Designing a minibinder against holo-[acyl-carrier-protein] synthase

The target is holo-[acyl-carrier-protein] synthase from a Gemmatimonadales bacterium, an enzyme that attaches a phosphopantetheine arm to acyl carrier protein. The site spans helices and loops and mixes hydrophobic side chains with many charged ones.

Target sequence: MVSSVTLIGVGIDLIDLERVRTLLARKGEQAMTRFFSAGERDYLATRPDATGHAAARIAAKEAVYKAMQALDGARAIGWREIEVSRDGEGKPAIALHGLAARLSDESGGLRIQVSLTHSATSAGAIAIVEAP

The starting binder, 93 residues long: GLRVRPLNALPNLDVDEDDVPPYEADGAEELLAVMRAHPYGVLVVVNDAGDRRLLVDVEGDTARVYRQNPELYSTLLGKAPNEEAARLAVAEA

Here is the predicted structure of the unmutated complex.
Amino acid sequence: MVSSVTLIGVGIDLIDLERVRTLLARKGEQAMTRFFSAGERDYLATRPDATGHAAARIAAKEAVYKAMQALDGARAIGWREIEVSRDGEGKPAIALHGLAARLSDESGGLRIQVSLTHSATSAGAIAIVEAP
Amino acid sequence: GLRVRPLNALPNLDVDEDDVPPYEADGAEELLAVMRAHPYGVLVVVNDAGDRRLLVDVEGDTARVYRQNPELYSTLLGKAPNEEAARLAVAEA
Repeated sequence: MVSSVTLIGVGIDLIDLERVRTLLARKGEQAMTRFFSAGERDYLATRPDATGHAAARIAAKEAVYKAMQALDGARAIGWREIEVSRDGEGKPAIALHGLAARLSDESGGLRIQVSLTHSATSAGAIAIVEAP
Repeated sequence: GLRVRPLNALPNLDVDEDDVPPYEADGAEELLAVMRAHPYGVLVVVNDAGDRRLLVDVEGDTARVYRQNPELYSTLLGKAPNEEAARLAVAEA
């Protein structure tokens, strides 16, 4: 017997690494702080292919954003409100803040699952958002 | 006054907020004019000092006004018809 849940949405995003590299080169520290929490920036600083990991996280934030758009008021959710964290096993997970967190609470606590990937040239993510 | 930058949505990788030319608004009537010109947009509103930042999310004749903290987290201040929302935003900016 499967649990009854309400699908809020599915989001997918694909980003060229060169586009991310260009953005970060043009904006530097300002871009990093606008997109990423301190924790995300610390993680990226440890990675040998930081651009790929950064692009995958941007793709994840966009995928989650798209998946949340059925919620009233979700259009104003920002980059920093969707944080790519790590669970107890080190896998990518989503932490919501600000407006995004409030919409989740109003929906009874959203369940968000993400999958991230990148290659030498592209990064992508899919997000599935469900309400209890 | 206020500097008002209309965006389509947040997040938006294709548009850097800093590259959007701002409108200048000295009060609620000027902010309302920008809101009416962007009836389905998200406006970033910053005071002259740069230390008060709001979002005005316009949906036709009504808007939601949020304060953004330095972490860029938004807190809803109110949802109201556009004229009242503009007055709220100016008061909070």

All structures and outcomes here are computed predictions, and none has been measured. Each mutant is made from, and compared with, the best design so far, called the reference.

What happens with P11I/N12D/S74N? In a binder loop, P11 rests against target Y65 and W79, and N12 grazes W79. On a strand, S74 makes backbone hydrogen bonds to target E81 and L99.

Result: The mutant is predicted to bind better and becomes the reference. I11 keeps proline's partners and adds target E62, I77 and G78, N74 adds a hydrogen bond to the backbone of target A76, and D12 stays peripheral. Fuller packing, the new bond or both may be responsible.

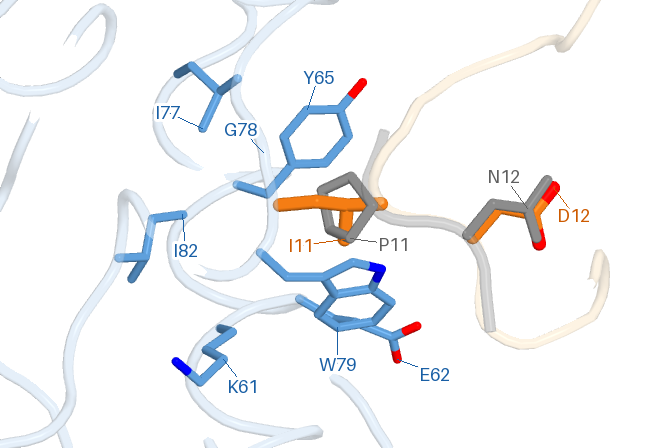
P11I and N12D near target E62, Y65 and W79, with old side chains gray, new ones orange and target residues blue. Throughout, dashed lines are the polar contacts of just the one model drawn; the text goes by what most predictions agree on, which may be fewer bonds.

How does V42L/L72G fare? Both sit on binder strands, V42 against target R75 and L72 against target R34 and R80.

Result: Predicted binding improves, making this the reference. L42 meets target A76, G72 hardly touches the target, and binder D12 and V15 gain backbone hydrogen bonds to target R34, as does G41 to target R75. Removing a leucine from beside two arginines may let the chains settle together, though V42L could contribute too.

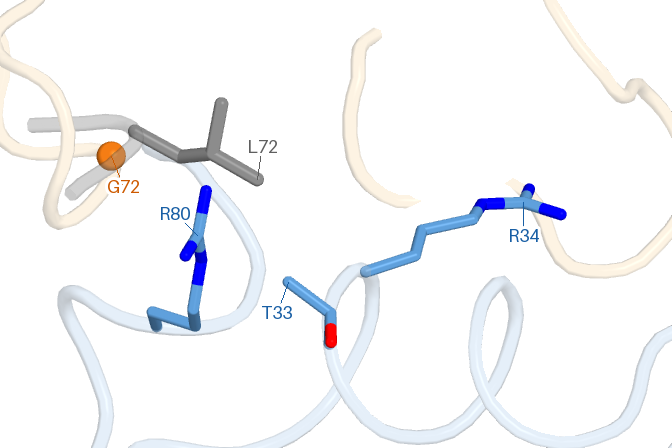
L72G near target T33, R34 and R80.

What about G41A/A89V? Binder strand residue G41 has a backbone hydrogen bond to target R75, while helical A89 makes no lasting contact.

Result: Predicted binding is about the same, and the reference stays. A41 keeps the bond and V89 remains off the interface, so there seems to be room for a methyl group at position 41.

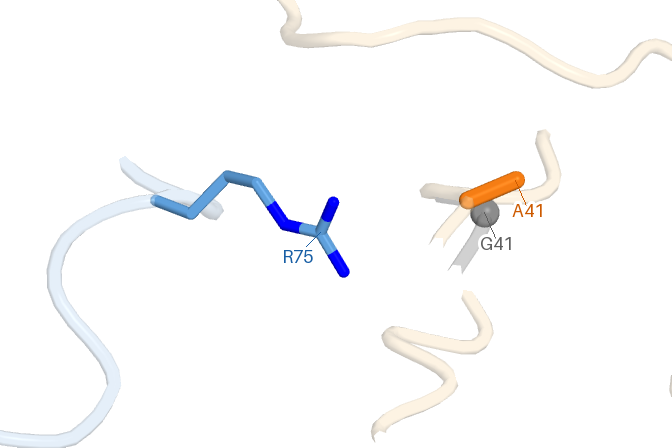
G41A beside target R75.

What does L13E/R64K do? In the binder loop, L13 nestles among target I15, R19, F35 and I58. Strand residue R64 forms a salt bridge with target D72.

Result: This mutant is predicted to bind worse. K64 preserves the bridge, but E13 loses most of leucine's packing and approaches target D13 and E62. Placing a carboxylate in a hydrophobic patch beside other acids is the likely cost.

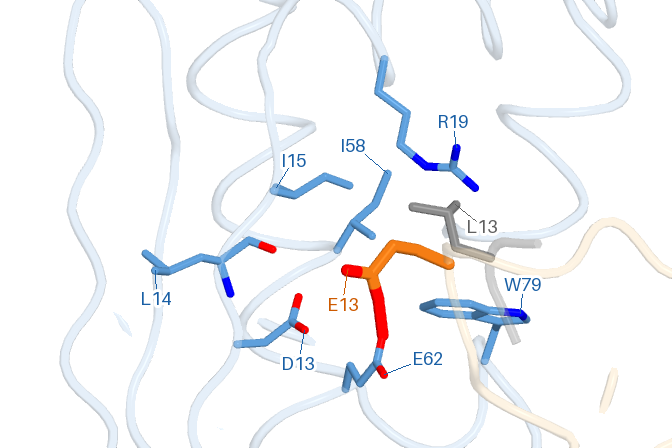
Binder L13E among target D13, I15, R19, I58 and E62.

Where does D18I/E59P lead? Binder loop residue D18 hydrogen bonds to target Q30, and E59, on a strand, lies near the like charge of target D72.

Result: Predicted binding is far worse. I18 finds no stable partner, P59 only brushes target R75, and binder I11 loses target I77 and G78. Proline lacks an amide hydrogen and may distort the strand, which, with the lost bond, could outweigh any relief from repulsion.

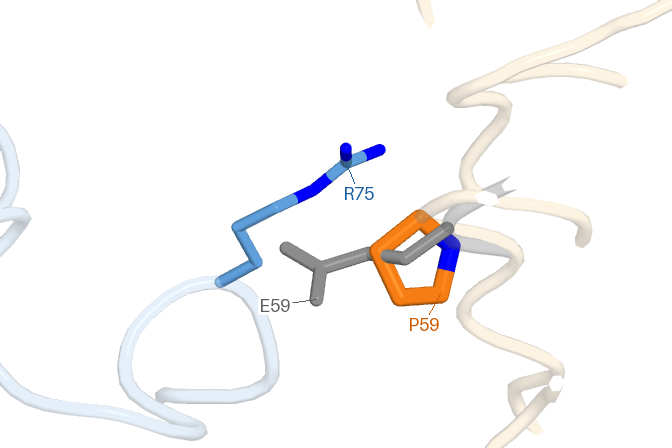
E59P near target R75, with the old binder overlaid on the new pose.

What follows from I11R/E30D? Binder I11 fits against target E62, Y65 and I77 through W79, while helical E30 has no steady contact.

Result: The mutant is expected to bind worse. R11 forms a salt bridge with target E62 and keeps Y65 but gives up I77 through W79. With D30 still off the interface, the new charge pair seems a poor trade for that packing.

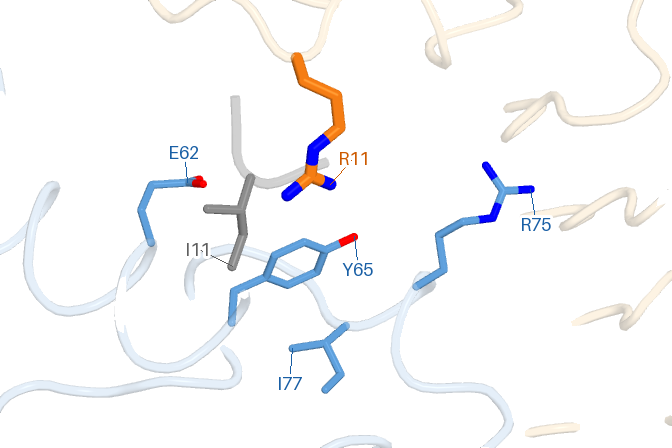
I11R near target E62, Y65 and I77, with the old binder overlaid on the new pose.

How about D14Q/D16E/G41E? The binder's loop aspartates pair with target R19 and K27 respectively, and G41 has its backbone bond to target R75.

Result: It is predicted to bind far worse. Q14 touches target R19 without a salt bridge, E16 shifts its bridge to target R34, and E41 loses the backbone bond. Any of these could matter.

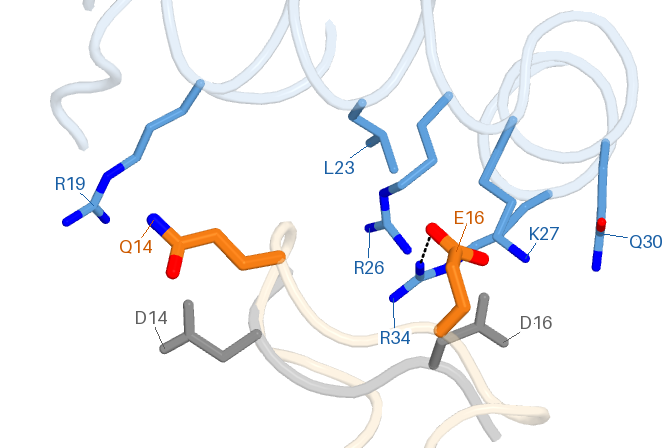
D16E and D14Q near target R19, L23, K27 and R34.

What comes of A9D/D14A? In the binder loop, A9 skims target Y65 and R75, while D14 pairs with target R19.

Result: Modelled binding is worse. D9 lies against target Y65, but A14 offers target R19 only a backbone hydrogen bond, and binder L13 loses that arginine too. The missing charge pair is a plausible cause.

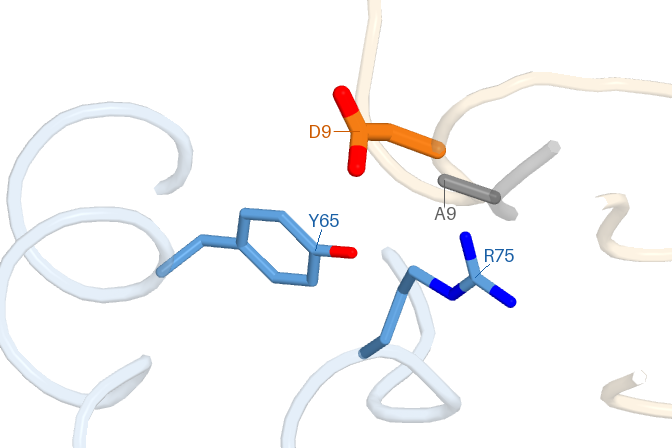
A9D beside target Y65 and R75.

And N8M/A9L? Both binder loop residues lightly touch target R75, and A9 also grazes target Y65.

Result: The pair is predicted to bind worse. M8 and L9 remain at the fringe despite their larger hydrophobic side chains, and the contacts do not explain the decline.

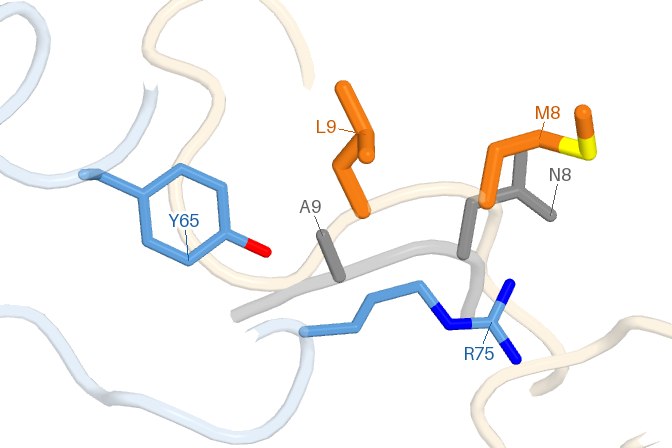
A9L and N8M near target Y65 and R75.

What is the effect of D14V/N74V? Binder D14 bridges to target R19, while N74 hydrogen bonds to the backbone of target A76.

Result: Computed binding is far worse. V14 contacts target I15 and L23, and V74 lies against target E81 and L99, but both polar links are gone. Added hydrophobic contact apparently cannot replace them.

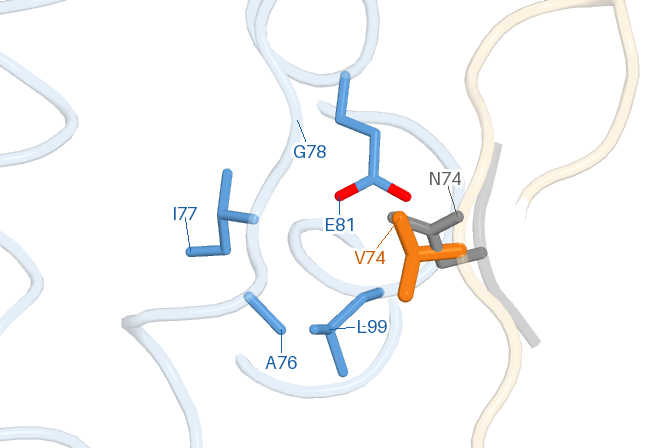
N74V near target A76, E81 and L99.

How does R64H/E71Q compare? Binder R64 lies along target D72 and G73, pairing with the aspartate, and loop residue E71 has a backbone hydrogen bond to target R80.

Result: Predicted binding is essentially unchanged, so the reference is kept. Q71 retains the backbone bond, while H64 scarcely reaches target D72, suggesting that this salt bridge is dispensable.

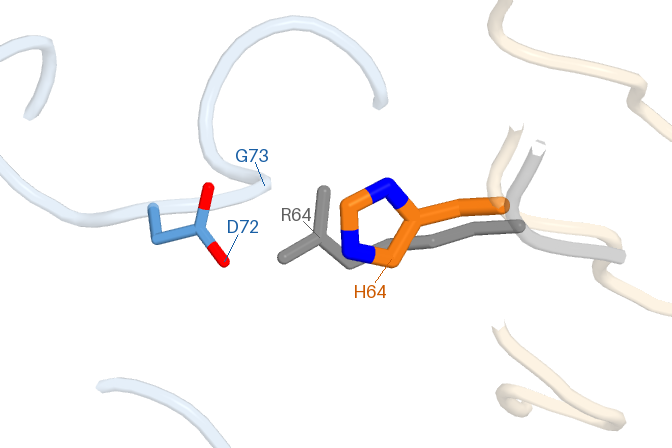
R64H beside target D72 and G73.

What should we expect of I11F/R64Q/N74S? Binder I11 sits against target Y65 and W79, R64 pairs with target D72, and N74 bonds to target A76.

Result: This mutant is predicted to bind far worse. F11 additionally reaches target K61 and I82, but the D72 bridge and A76 bond disappear, and binder L13 leaves target I58. The ring may be too bulky, although its effect cannot be separated from the polar losses.

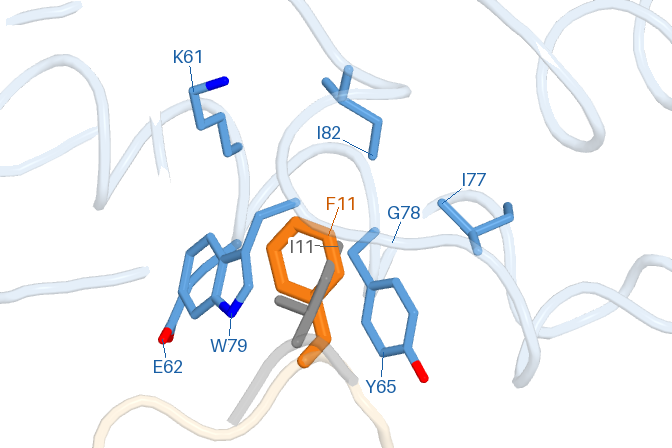
I11F among target K61, E62, Y65, W79 and I82.

What happens with D14N/R64K/Y66A? Binder D14 and R64 pair with target R19 and D72, and strand residue Y66 covers target A76 and L99.

Result: The prediction is for worse binding. K64 keeps its bridge, N14 makes only a hydrogen bond to target R19, and A66 loses contact. The missing charge, the missing ring or both probably account for it.

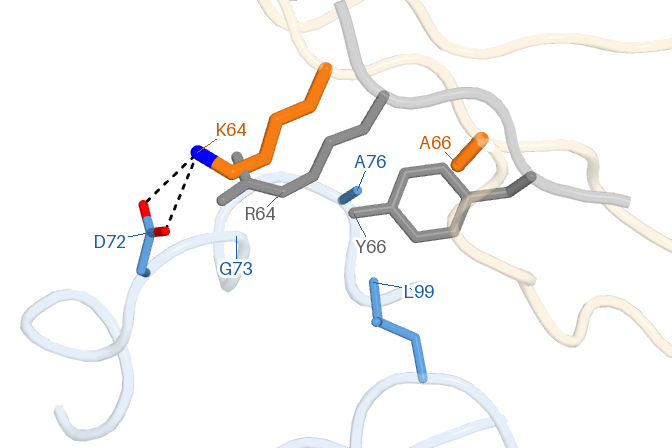
R64K and Y66A near target D72, G73, A76 and L99.

How does N8E/D57L/N74A turn out? Binder N8 grazes target R75, strand residue D57 forms a salt bridge with that arginine, and N74 bonds to target A76.

Result: Predicted binding is far worse, and no reliable arrangement of the complex emerges, so new contacts cannot be read. Removing the polar side chains at positions 57 and 74 together may unseat the binder.

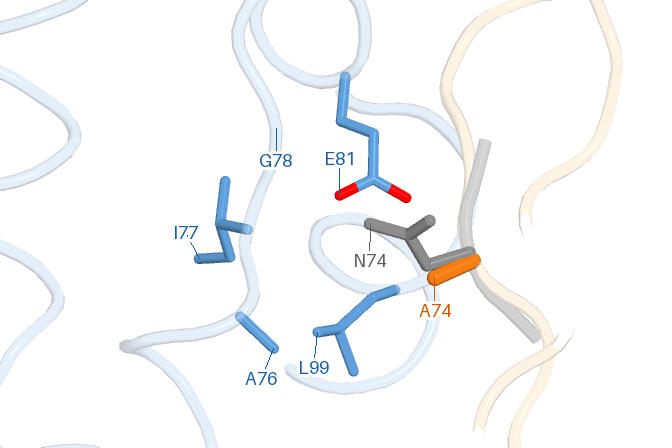
N74A near target A76, E81 and L99, with the mutant overlaid on the earlier design's pose.

What about Y40F/D57E/N74S? Binder loop residue Y40 has a backbone hydrogen bond to target R75, the partner of D57, while N74 touches target A76, E81 and L99.

Result: The mutant is expected to bind worse. F40 and S74 keep the hydrogen bonds here, but E57 touches target R75 without a salt bridge. Glutamate's extra length may misplace the charge, though the other substitutions could share the cost.

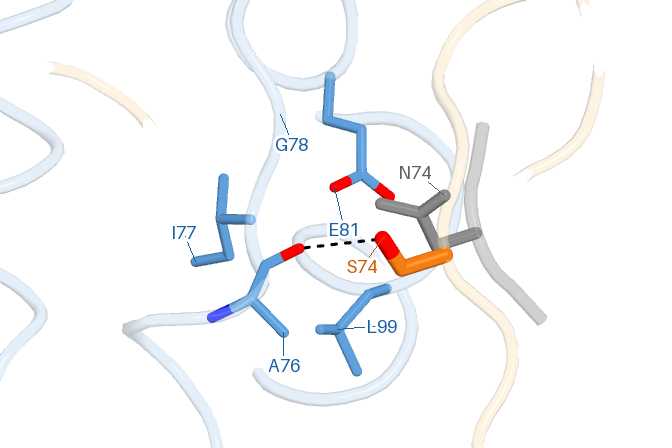
N74S near target A76, E81 and L99.

What does D57T/E71G bring? Binder D57 pairs with target R75, and E71 has its backbone bond to target R80.

Result: It is predicted to bind worse. G71 keeps the bond, while neutral T57 merely rests against target R75. The lost salt bridge is a likely reason, although glycine may also loosen the loop.

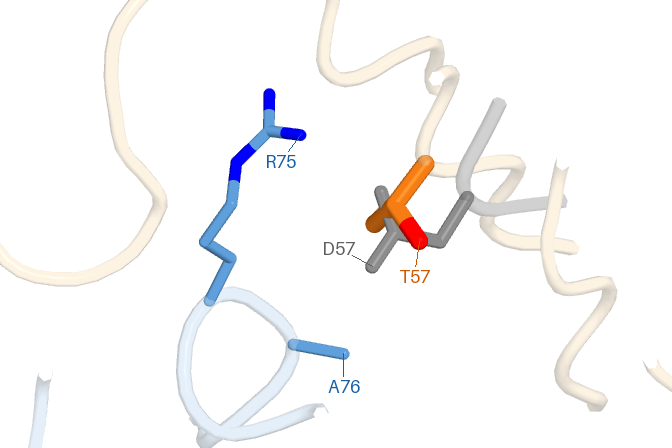
D57T beside target R75 and A76.

The best design overall carries P11I/N12D/V42L/L72G/S74N. It is predicted to bind far better than the start, with a confidently modelled interface.

Its sequence: GLRVRPLNALIDLDVDEDDVPPYEADGAEELLAVMRAHPYGLLVVVNDAGDRRLLVDVEGDTARVYRQNPEGYNTLLGKAPNEEAARLAVAEA

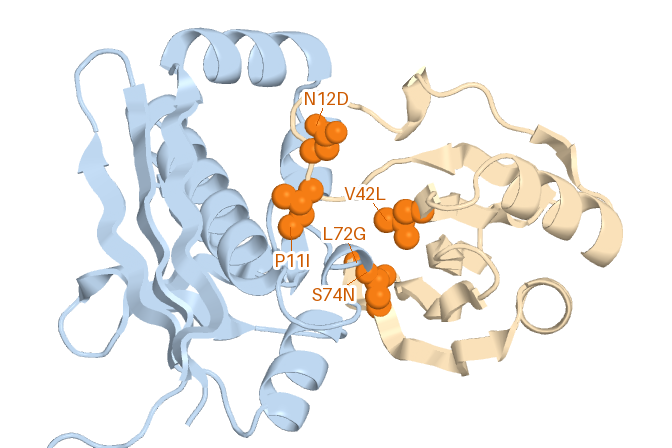
The final complex, with the target pale blue, the binder pale orange and side chains that differ from the start as orange spheres.

What, then, does this target want? In the binder loop, the predictions favor medium-sized aliphatic side chains: I11 against target Y65 and W79, and L13 against target I15, F35 and I58. They also favor aspartates at binder positions 14 and 57, paired with target R19 and R75. Along the strands, they favor N74 bonding to the backbone of target A76, L42 and Y66 packed against that alanine, glycine at 72 and a small residue at 41. The salt bridge from binder R64 appears optional.

Because substitutions come in groups, these assignments are inferences. The predictions argue against charge at binder positions 11 and 13, an aromatic ring at 11, proline in the strand at 59, and trading the polar side chains at 14, 57 and 74 for hydrophobic ones.